# Designing a Minibinder for Fructose-2,6-bisphosphatase

A histidine, part of the Arg-His-Gly motif typical of this enzyme family, marks the binding pocket on the target, fructose-2,6-bisphosphatase.

Target sequence: MLIYLLRHGLTEYNAQKRYQGQRDIPLSAEGLSQLRRADIDPKVVYITPLQRTAQTARVLFPEAELVVVKDLQEMCFGSFEGKNYVEMEHDADYQAWVQANCESKCPDGERKDDFSNRICSAFSALVDKALADGEELLVILAHGGTQMAAMERYALPRRDYYAWCGPNAGGYVLDAADWAEKRQLRLVKTVQYTKDAEAGA

Starting minibinder: MLEELDPKEDPELAGLLEELQAKRQEALERPVINRELVAEYRELARRFTEILKRRGKGSSYGRKVVYRFRYHVNSHFAQLWAMAS

This is the structural model for those sequences.
Amino acid sequence: MLIYLLRHGLTEYNAQKRYQGQRDIPLSAEGLSQLRRADIDPKVVYITPLQRTAQTARVLFPEAELVVVKDLQEMCFGSFEGKNYVEMEHDADYQAWVQANCESKCPDGERKDDFSNRICSAFSALVDKALADGEELLVILAHGGTQMAAMERYALPRRDYYAWCGPNAGGYVLDAADWAEKRQLRLVKTVQYTKDAEAGA
Amino acid sequence: MLEELDPKEDPELAGLLEELQAKRQEALERPVINRELVAEYRELARRFTEILKRRGKGSSYGRKVVYRFRYHVNSHFAQLWAMAS
Repeated sequence: MLIYLLRHGLTEYNAQKRYQGQRDIPLSAEGLSQLRRADIDPKVVYITPLQRTAQTARVLFPEAELVVVKDLQEMCFGSFEGKNYVEMEHDADYQAWVQANCESKCPDGERKDDFSNRICSAFSALVDKALADGEELLVILAHGGTQMAAMERYALPRRDYYAWCGPNAGGYVLDAADWAEKRQLRLVKTVQYTKDAEAGA
Repeated sequence: MLEELDPKEDPELAGLLEELQAKRQEALERPVINRELVAEYRELARRFTEILKRRGKGSSYGRKVVYRFRYHVNSHFAQLWAMAS
């Protein structure tokens, strides 16, 4: 079974380096216009409740049924949501979170470890179900934090959490052949479903 | 309380301070993930702290420098997560 673990297209908050988290920010006009149809044709795509995932999936997979998985949502950044690092330069809570290697609890938000466990619980349940159903393809379209958490936990080669940060509308193609025995996913290739990536590949 | 040491007046600490500041500047000029650069940066900060510990000395300036470098390194990853969200 191959897994496509994809990230939504560009938003204004991505362009401004603002924490989106669980704020329901749509794709920017630029982000939407840059999307292209994917090179696979899945029957089902797993998305999150956040509209940027559905907006992206409708362009990449126009014929797919979209199934919402709440627990694949991006990290809740709480009080940091809507702000960038420049605006929070003198914010004591933000400084403390950064000094804690971004691992402490965001005020009104999540801890990194709790977020990673939430993602990996939802992700592994989808992989288990797809394998049990004999599926050849599993397509998940979520967020950058979703990618980083799942890839750090399960991917080969092993890389640090932030090394799995990838481009908007991009993602990882994973081979699940060793999943049942080892809980490991082999990276096959990267993809990016933007018009620029198709032209300049 | 440990006796205060001015790291600029200690040849070993002054040299490490210059290296830390140069690595900080290099990281600011290259916002793309550079894991080797970040690892070197963190190792220099560790060595600085170890020298102070071996000498039985404190340095409020030196601790402030190490804190600011650590904050800068971690801020790079925080900004990556903001862009990834």

The 85-residue binder places the end of its third helix in this pocket, where its backbone hydrogen-bonds to target Arg7, His8, Asn14 and Gln20. Each step edits the best design so far, called the baseline. All structures and effects on binding described here are computed rather than measured.

## The C-terminus and the third helix

Step 1 changes binder proline 31 to valine and serine 85 to glutamine. Pro31 lies in a loop without steady target contact, while the terminal Ser85 hydrogen-bonds to target His8 and Gln20 and rests against Glu74. The result is a better predicted binder and becomes the baseline.

Gln85 keeps those contacts, adds hydrogen bonds to target Arg7, Asn14 and Gly21, and packs against Tyr19, Gln20 and Phe77. Its longer polar side chain probably fills the pocket better. Val31 makes no steady contact, although this step cannot separate the two edits.

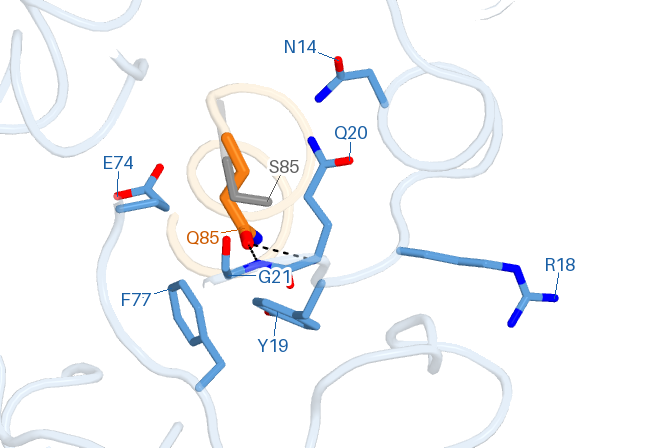
Serine 85 to glutamine, with the old side chain gray, the new one orange, and target residues including Tyr19, Gln20 and Glu74 blue. The close-ups each come from a single predicted structure, whose polar contacts are dashed; the text counts only contacts that most of the models share.

Step 2 changes binder arginine 42 to serine and tryptophan 81 to glutamate. Arg42, in the second helix, forms a salt bridge with target Asp160, and Trp81 nestles among target residues including Met75, Phe77, Trp97, Met148 and Tyr162. The pair is expected to hurt greatly. Ser42 loses contact, and Glu81 reaches only target Trp97 and Tyr162. A small charged group likely suits this hydrophobic cavity poorly, and the lost salt bridge may add to the cost.

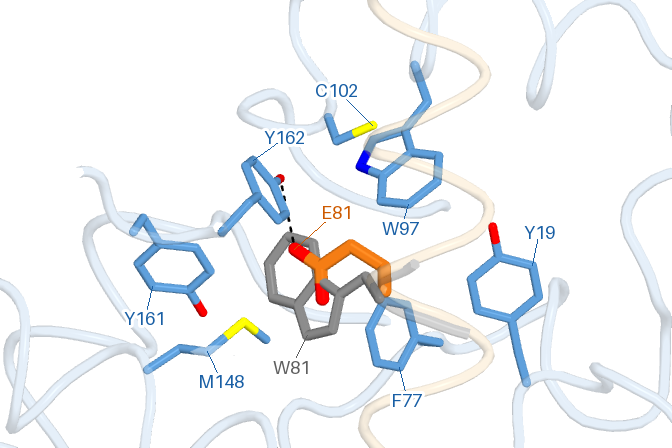
Tryptophan 81 to glutamate, among target Phe77, Trp97, Met148 and Tyr162.

Step 3 changes binder glutamine 79 to phenylalanine and alanine 84 to threonine. Gln79 touches target Tyr85, and the Ala84 backbone hydrogen-bonds to target Arg7 and Gly144. This design severely underperforms in silico and cannot be placed reliably on the target. Branched threonine might crowd the pocket, but no dependable contacts are available to check this.

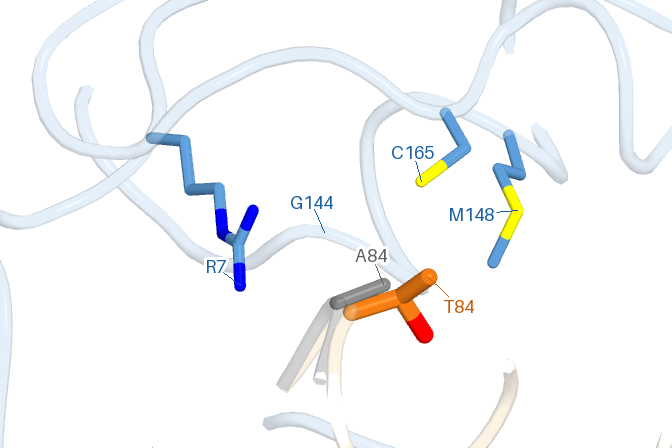
Alanine 84 to threonine, near target Arg7, Gly144 and Met148.

Step 4 changes binder tyrosine 71 to glutamine and glutamine 79 to tyrosine. Tyr71 lies across target Gln95, Val98 and Gln99, while Gln79 meets target Tyr85. A far poorer predicted binder results, again with an uncertain binding mode. Steps 3 and 4 both put a ring at position 79, which makes it suspect, though neither tests it alone.

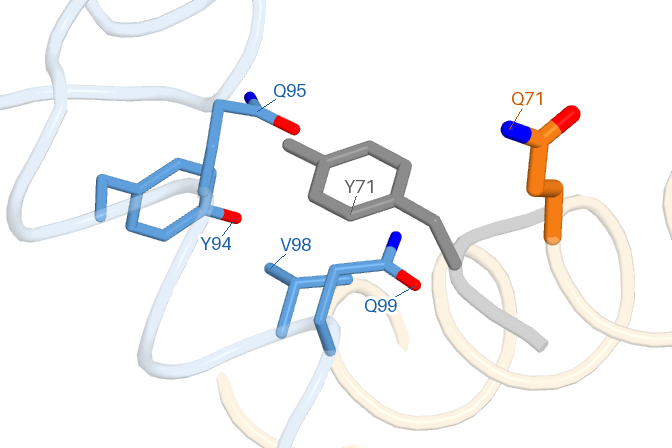
Tyrosine 71 to glutamine, beside target Gln95, Val98 and Gln99.

Step 5 changes binder tyrosine 67 to arginine. Earlier in the third helix, Tyr67 packs against target Gln99 and hydrogen-bonds to it through its own backbone. The edit is expected to help and joins Val31 and Gln85 in the baseline.

Arg67 has no steady target contact, but binder Leu28 now meets target Lys17, and binder Val31 meets target Leu10. Releasing Gln99 may let the binder settle toward these residues.

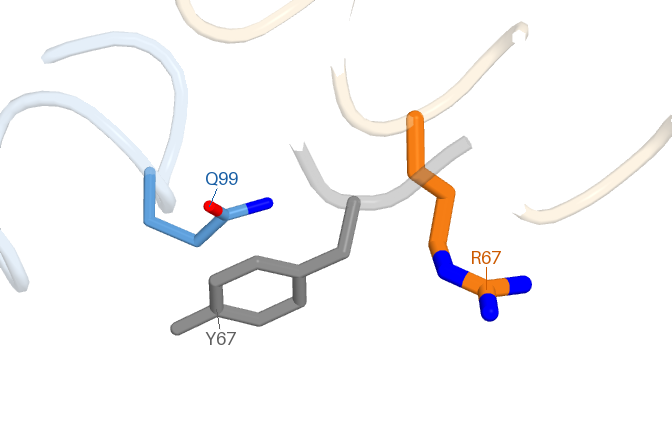
Tyrosine 67 to arginine, with target Gln99.

## The pocket and its Lys17 rim

Step 6 changes binder leucine 28 to phenylalanine. Leu28, in the first helix, engages target Lys17 through packing and a backbone hydrogen bond. In silico, the variant underperforms by a wide margin. Phe28 only grazes Lys17, and binder Val31 leaves target Leu10 and Ala15, suggesting that the rigid ring fits poorly and displaces the adjoining loop.

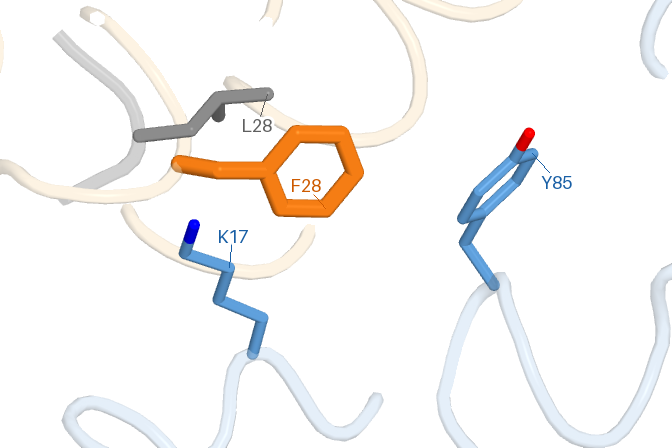
Leucine 28 to phenylalanine, with target Lys17 and Tyr85.

Step 7 changes binder methionine 83 to glutamine. Met83 also packs against target Lys17, while its backbone hydrogen-bonds to Arg7 and Asn14. This is a much poorer predicted binder. Of those contacts, only the Arg7 bond survives, and binder Leu28 loses Lys17 too. Nonpolar methionine probably suits the lysine's hydrocarbon stem better than an amide does.

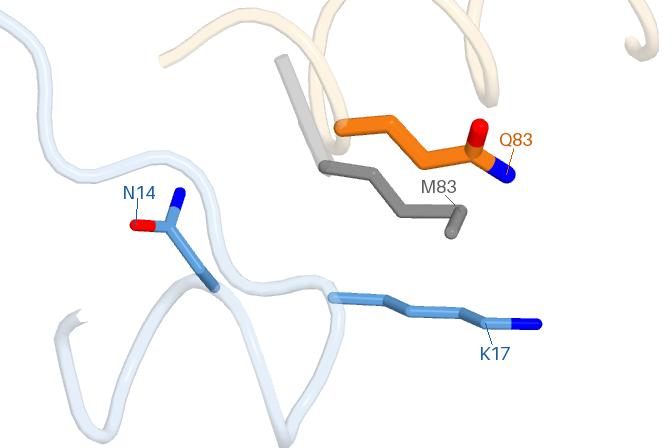
Methionine 83 to glutamine, beside target Asn14 and Lys17.

Step 8 returns binder glutamine 85 to serine. Gln85 spans the target pocket from Arg7 and Asn14 to Glu74 and Phe77. The reversal is expected to hurt substantially. Serine loses the hydrogen bonds to target Arg7, Asn14 and Gly21, along with the aromatic packing. Because this edit stands alone, it supports the inference that glutamine's reach matters.

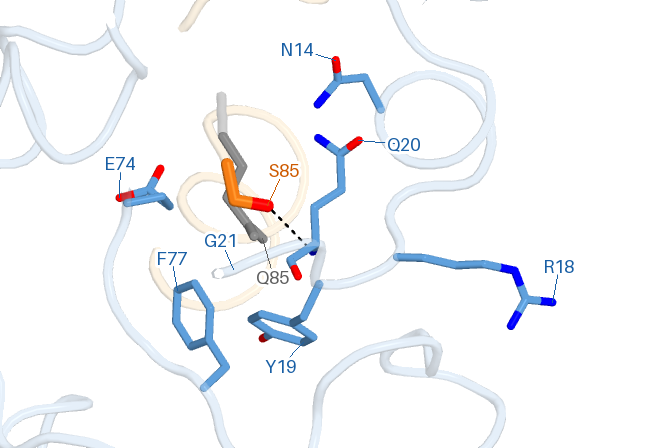
Glutamine 85 to serine, among target Asn14, Tyr19, Gly21 and Phe77.

Step 9 changes binder tyrosine 61 to phenylalanine, at a third-helix position without steady target contact, and the pocket-filling glutamine 85 to serine. The combination greatly underperforms in silico. Ser85 shows the same reduced contacts as in step 8, which could explain the result without any effect from position 61.

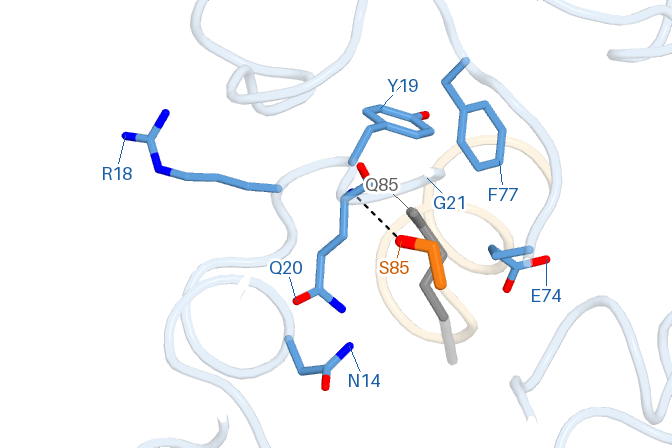
Glutamine 85 to serine, with target Tyr19, Gln20 and Glu74.

Step 10 changes binder valine 31 to phenylalanine and glutamine 85 to tyrosine. Val31 rests on target Leu10 and Ala15, and Gln85 hydrogen-bonds to the target backbone at Gln20 and Gly21. The design is a far poorer predicted binder, with no trustworthy placement. Either ring could be too bulky for its site.

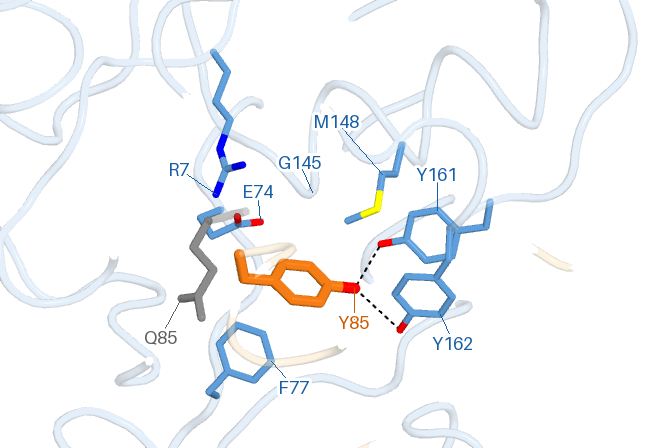
Glutamine 85 to tyrosine, near target Arg7, Glu74, Phe77 and Tyr161.

Step 11 changes binder methionine 83 to tryptophan, replacing a side chain that lies against target Lys17. The edit is expected to hurt. Trp83 packs instead against target Cys165, Gly166 and Pro167, giving up Lys17 and Asn14. The new packing apparently does not repay that loss, so hydrophobicity alone seems insufficient here.

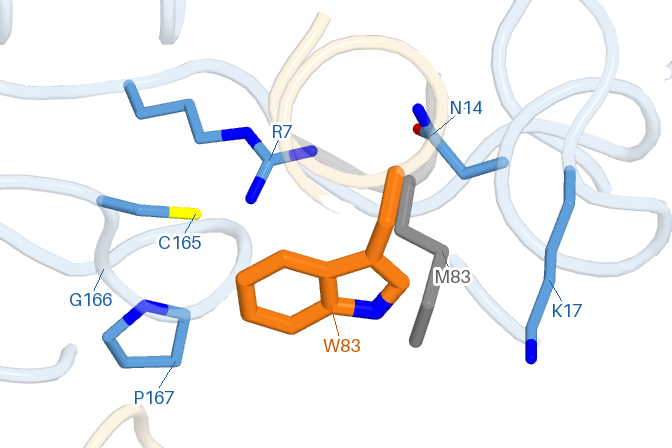
Methionine 83 to tryptophan, with target Asn14, Lys17, Cys165 and Pro167.

## Outlying positions and the pocket

Step 12 changes binder lysine 57 to glutamate, at a loop position with no steady target contact. The variant underperforms sharply in silico. Glu57 makes no steady contact either, yet binder Leu28 loses target Lys17 and binder Val31 loses target Leu10. Local contacts do not explain this response to charge reversal.

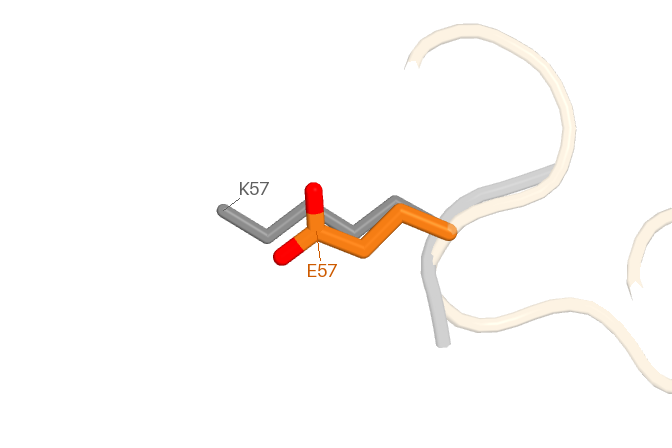
Lysine 57 to glutamate, with the old binder overlaid on the new pose and no target residue close enough to draw.

Step 13 changes binder leucine 44 to alanine and methionine 83 to glutamine. Leu44, in the second helix, has no steady target partner, whereas Met83 contacts target Arg7, Asn14 and Lys17. A much poorer predicted binder emerges. Gln83 again keeps only Arg7, so the losses seen in step 7 may suffice as an explanation.

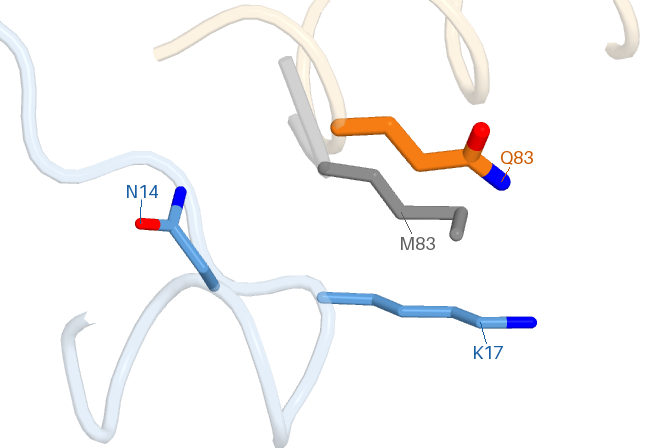
Methionine 83 to glutamine, near target Asn14 and Lys17.

Step 14 changes binder lysine 53 to glutamate and glutamine 85 to serine. Lys53 sits in the second helix without steady target contact, and Gln85 packs against target Tyr19, Gln20, Glu74 and Phe77. Together the edits are expected to hurt, though less than serine alone. Ser85 here retains target Asn14 and Phe77, perhaps softening the loss of Arg7 and His8.

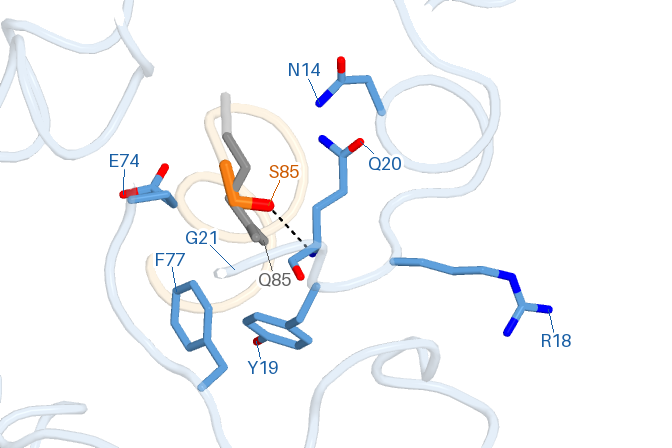
Glutamine 85 to serine, beside target Asn14, Gln20 and Phe77.

Step 15 changes binder methionine 83 to glutamine and glutamine 85 to serine, replacing side chains that touch target Lys17 and Tyr19, respectively. This pairing heavily underperforms in silico. Gln83 keeps its backbone bonds to target Arg7 and Asn14, but packing against Lys17 and Tyr19 disappears. Those bonds alone appear unable to sustain the fit.

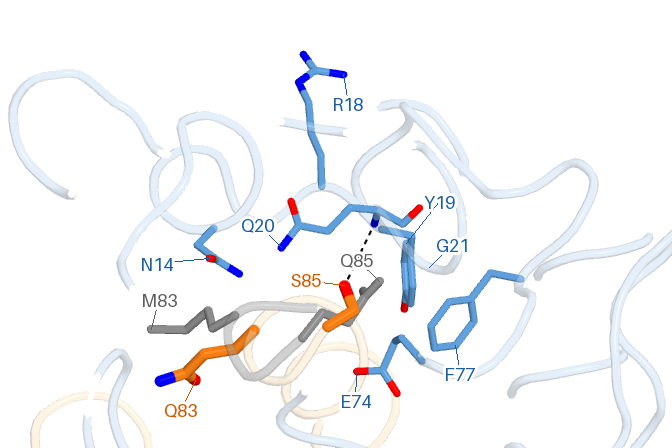
Glutamine 85 to serine and methionine 83 to glutamine, with target Asn14, Tyr19 and Gln20.

## The first helix, its loop and the pocket

Step 16 changes binder isoleucine 33 to glutamate and glutamine 85 to serine. The loop residue Ile33 covers target Cys165 and Gly166, while Gln85 occupies the pocket around target His8. The result is a poorer predicted binder. Glu33 makes no steady contact, plausibly because its charge favors water, and Ser85 again loses target Arg7 and Asn14. The contacts leave unclear why the cost is smaller than for serine alone.

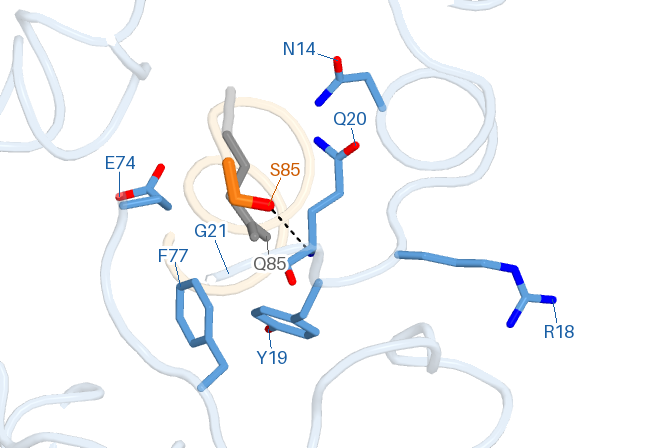
Glutamine 85 to serine, near target Asn14, Gln20 and Glu74.

Step 17 changes binder leucine 28 to phenylalanine and methionine 83 to glutamate. Both original side chains lean on target Lys17. The edits are expected to hurt. Glu83 forms a salt bridge with Lys17 but loses target Asn14, and Phe28 has no steady contact. The charge pair may partly compensate, since Phe28 alone fares worse.

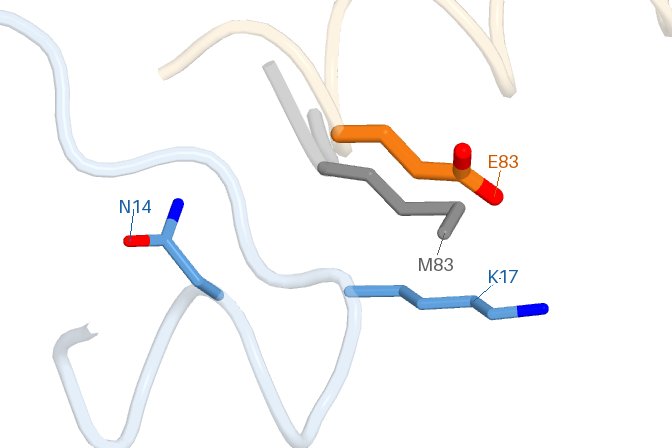
Methionine 83 to glutamate, with target Asn14 and Lys17.

## The whole interface

The best design is the baseline from step 5, a far better predicted binder than the start, with a confidently modelled interface. It carries proline 31 to valine, tyrosine 67 to arginine and serine 85 to glutamine.

Final sequence: MLEELDPKEDPELAGLLEELQAKRQEALERVVINRELVAEYRELARRFTEILKRRGKGSSYGRKVVRRFRYHVNSHFAQLWAMAQ

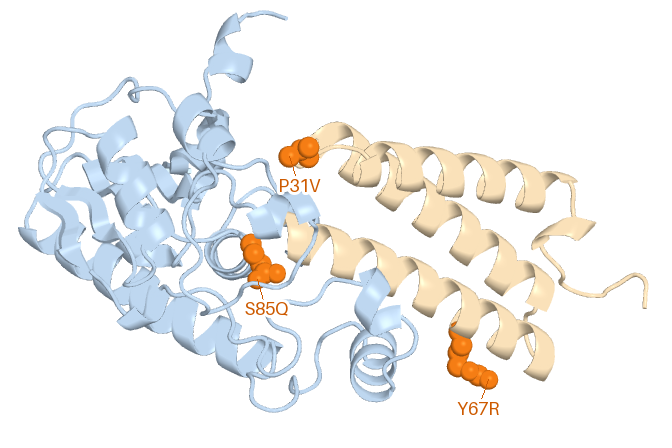
The final complex, with the target pale blue, the binder pale orange and side chains that differ from the start as orange spheres.

The predictions favor a binder whose C-terminal backbone hydrogen-bonds to target Arg7, His8 and Asn14. At binder position 85, they favor glutamine, which combines polarity with reach. Binder Trp81 fills the hydrophobic cavity, Ala84 sits against target Gly144, and binder Arg42 pairs with target Asp160, although none is tested alone.

At the rim, the predictions favor flexible nonpolar side chains, binder Leu28 and Met83, against target Lys17. Aliphatic Val31 and Ile33 support them from the binder's loop, and arginine is preferred to tyrosine at position 67, apparently for indirect reasons.

The predictions disfavor serine at binder position 85, glutamine or tryptophan at 83, phenylalanine at 28 and glutamate at 57. Paired edits also suggest caution with glutamate at 81 and with new aromatic rings at 31, 79 or 85.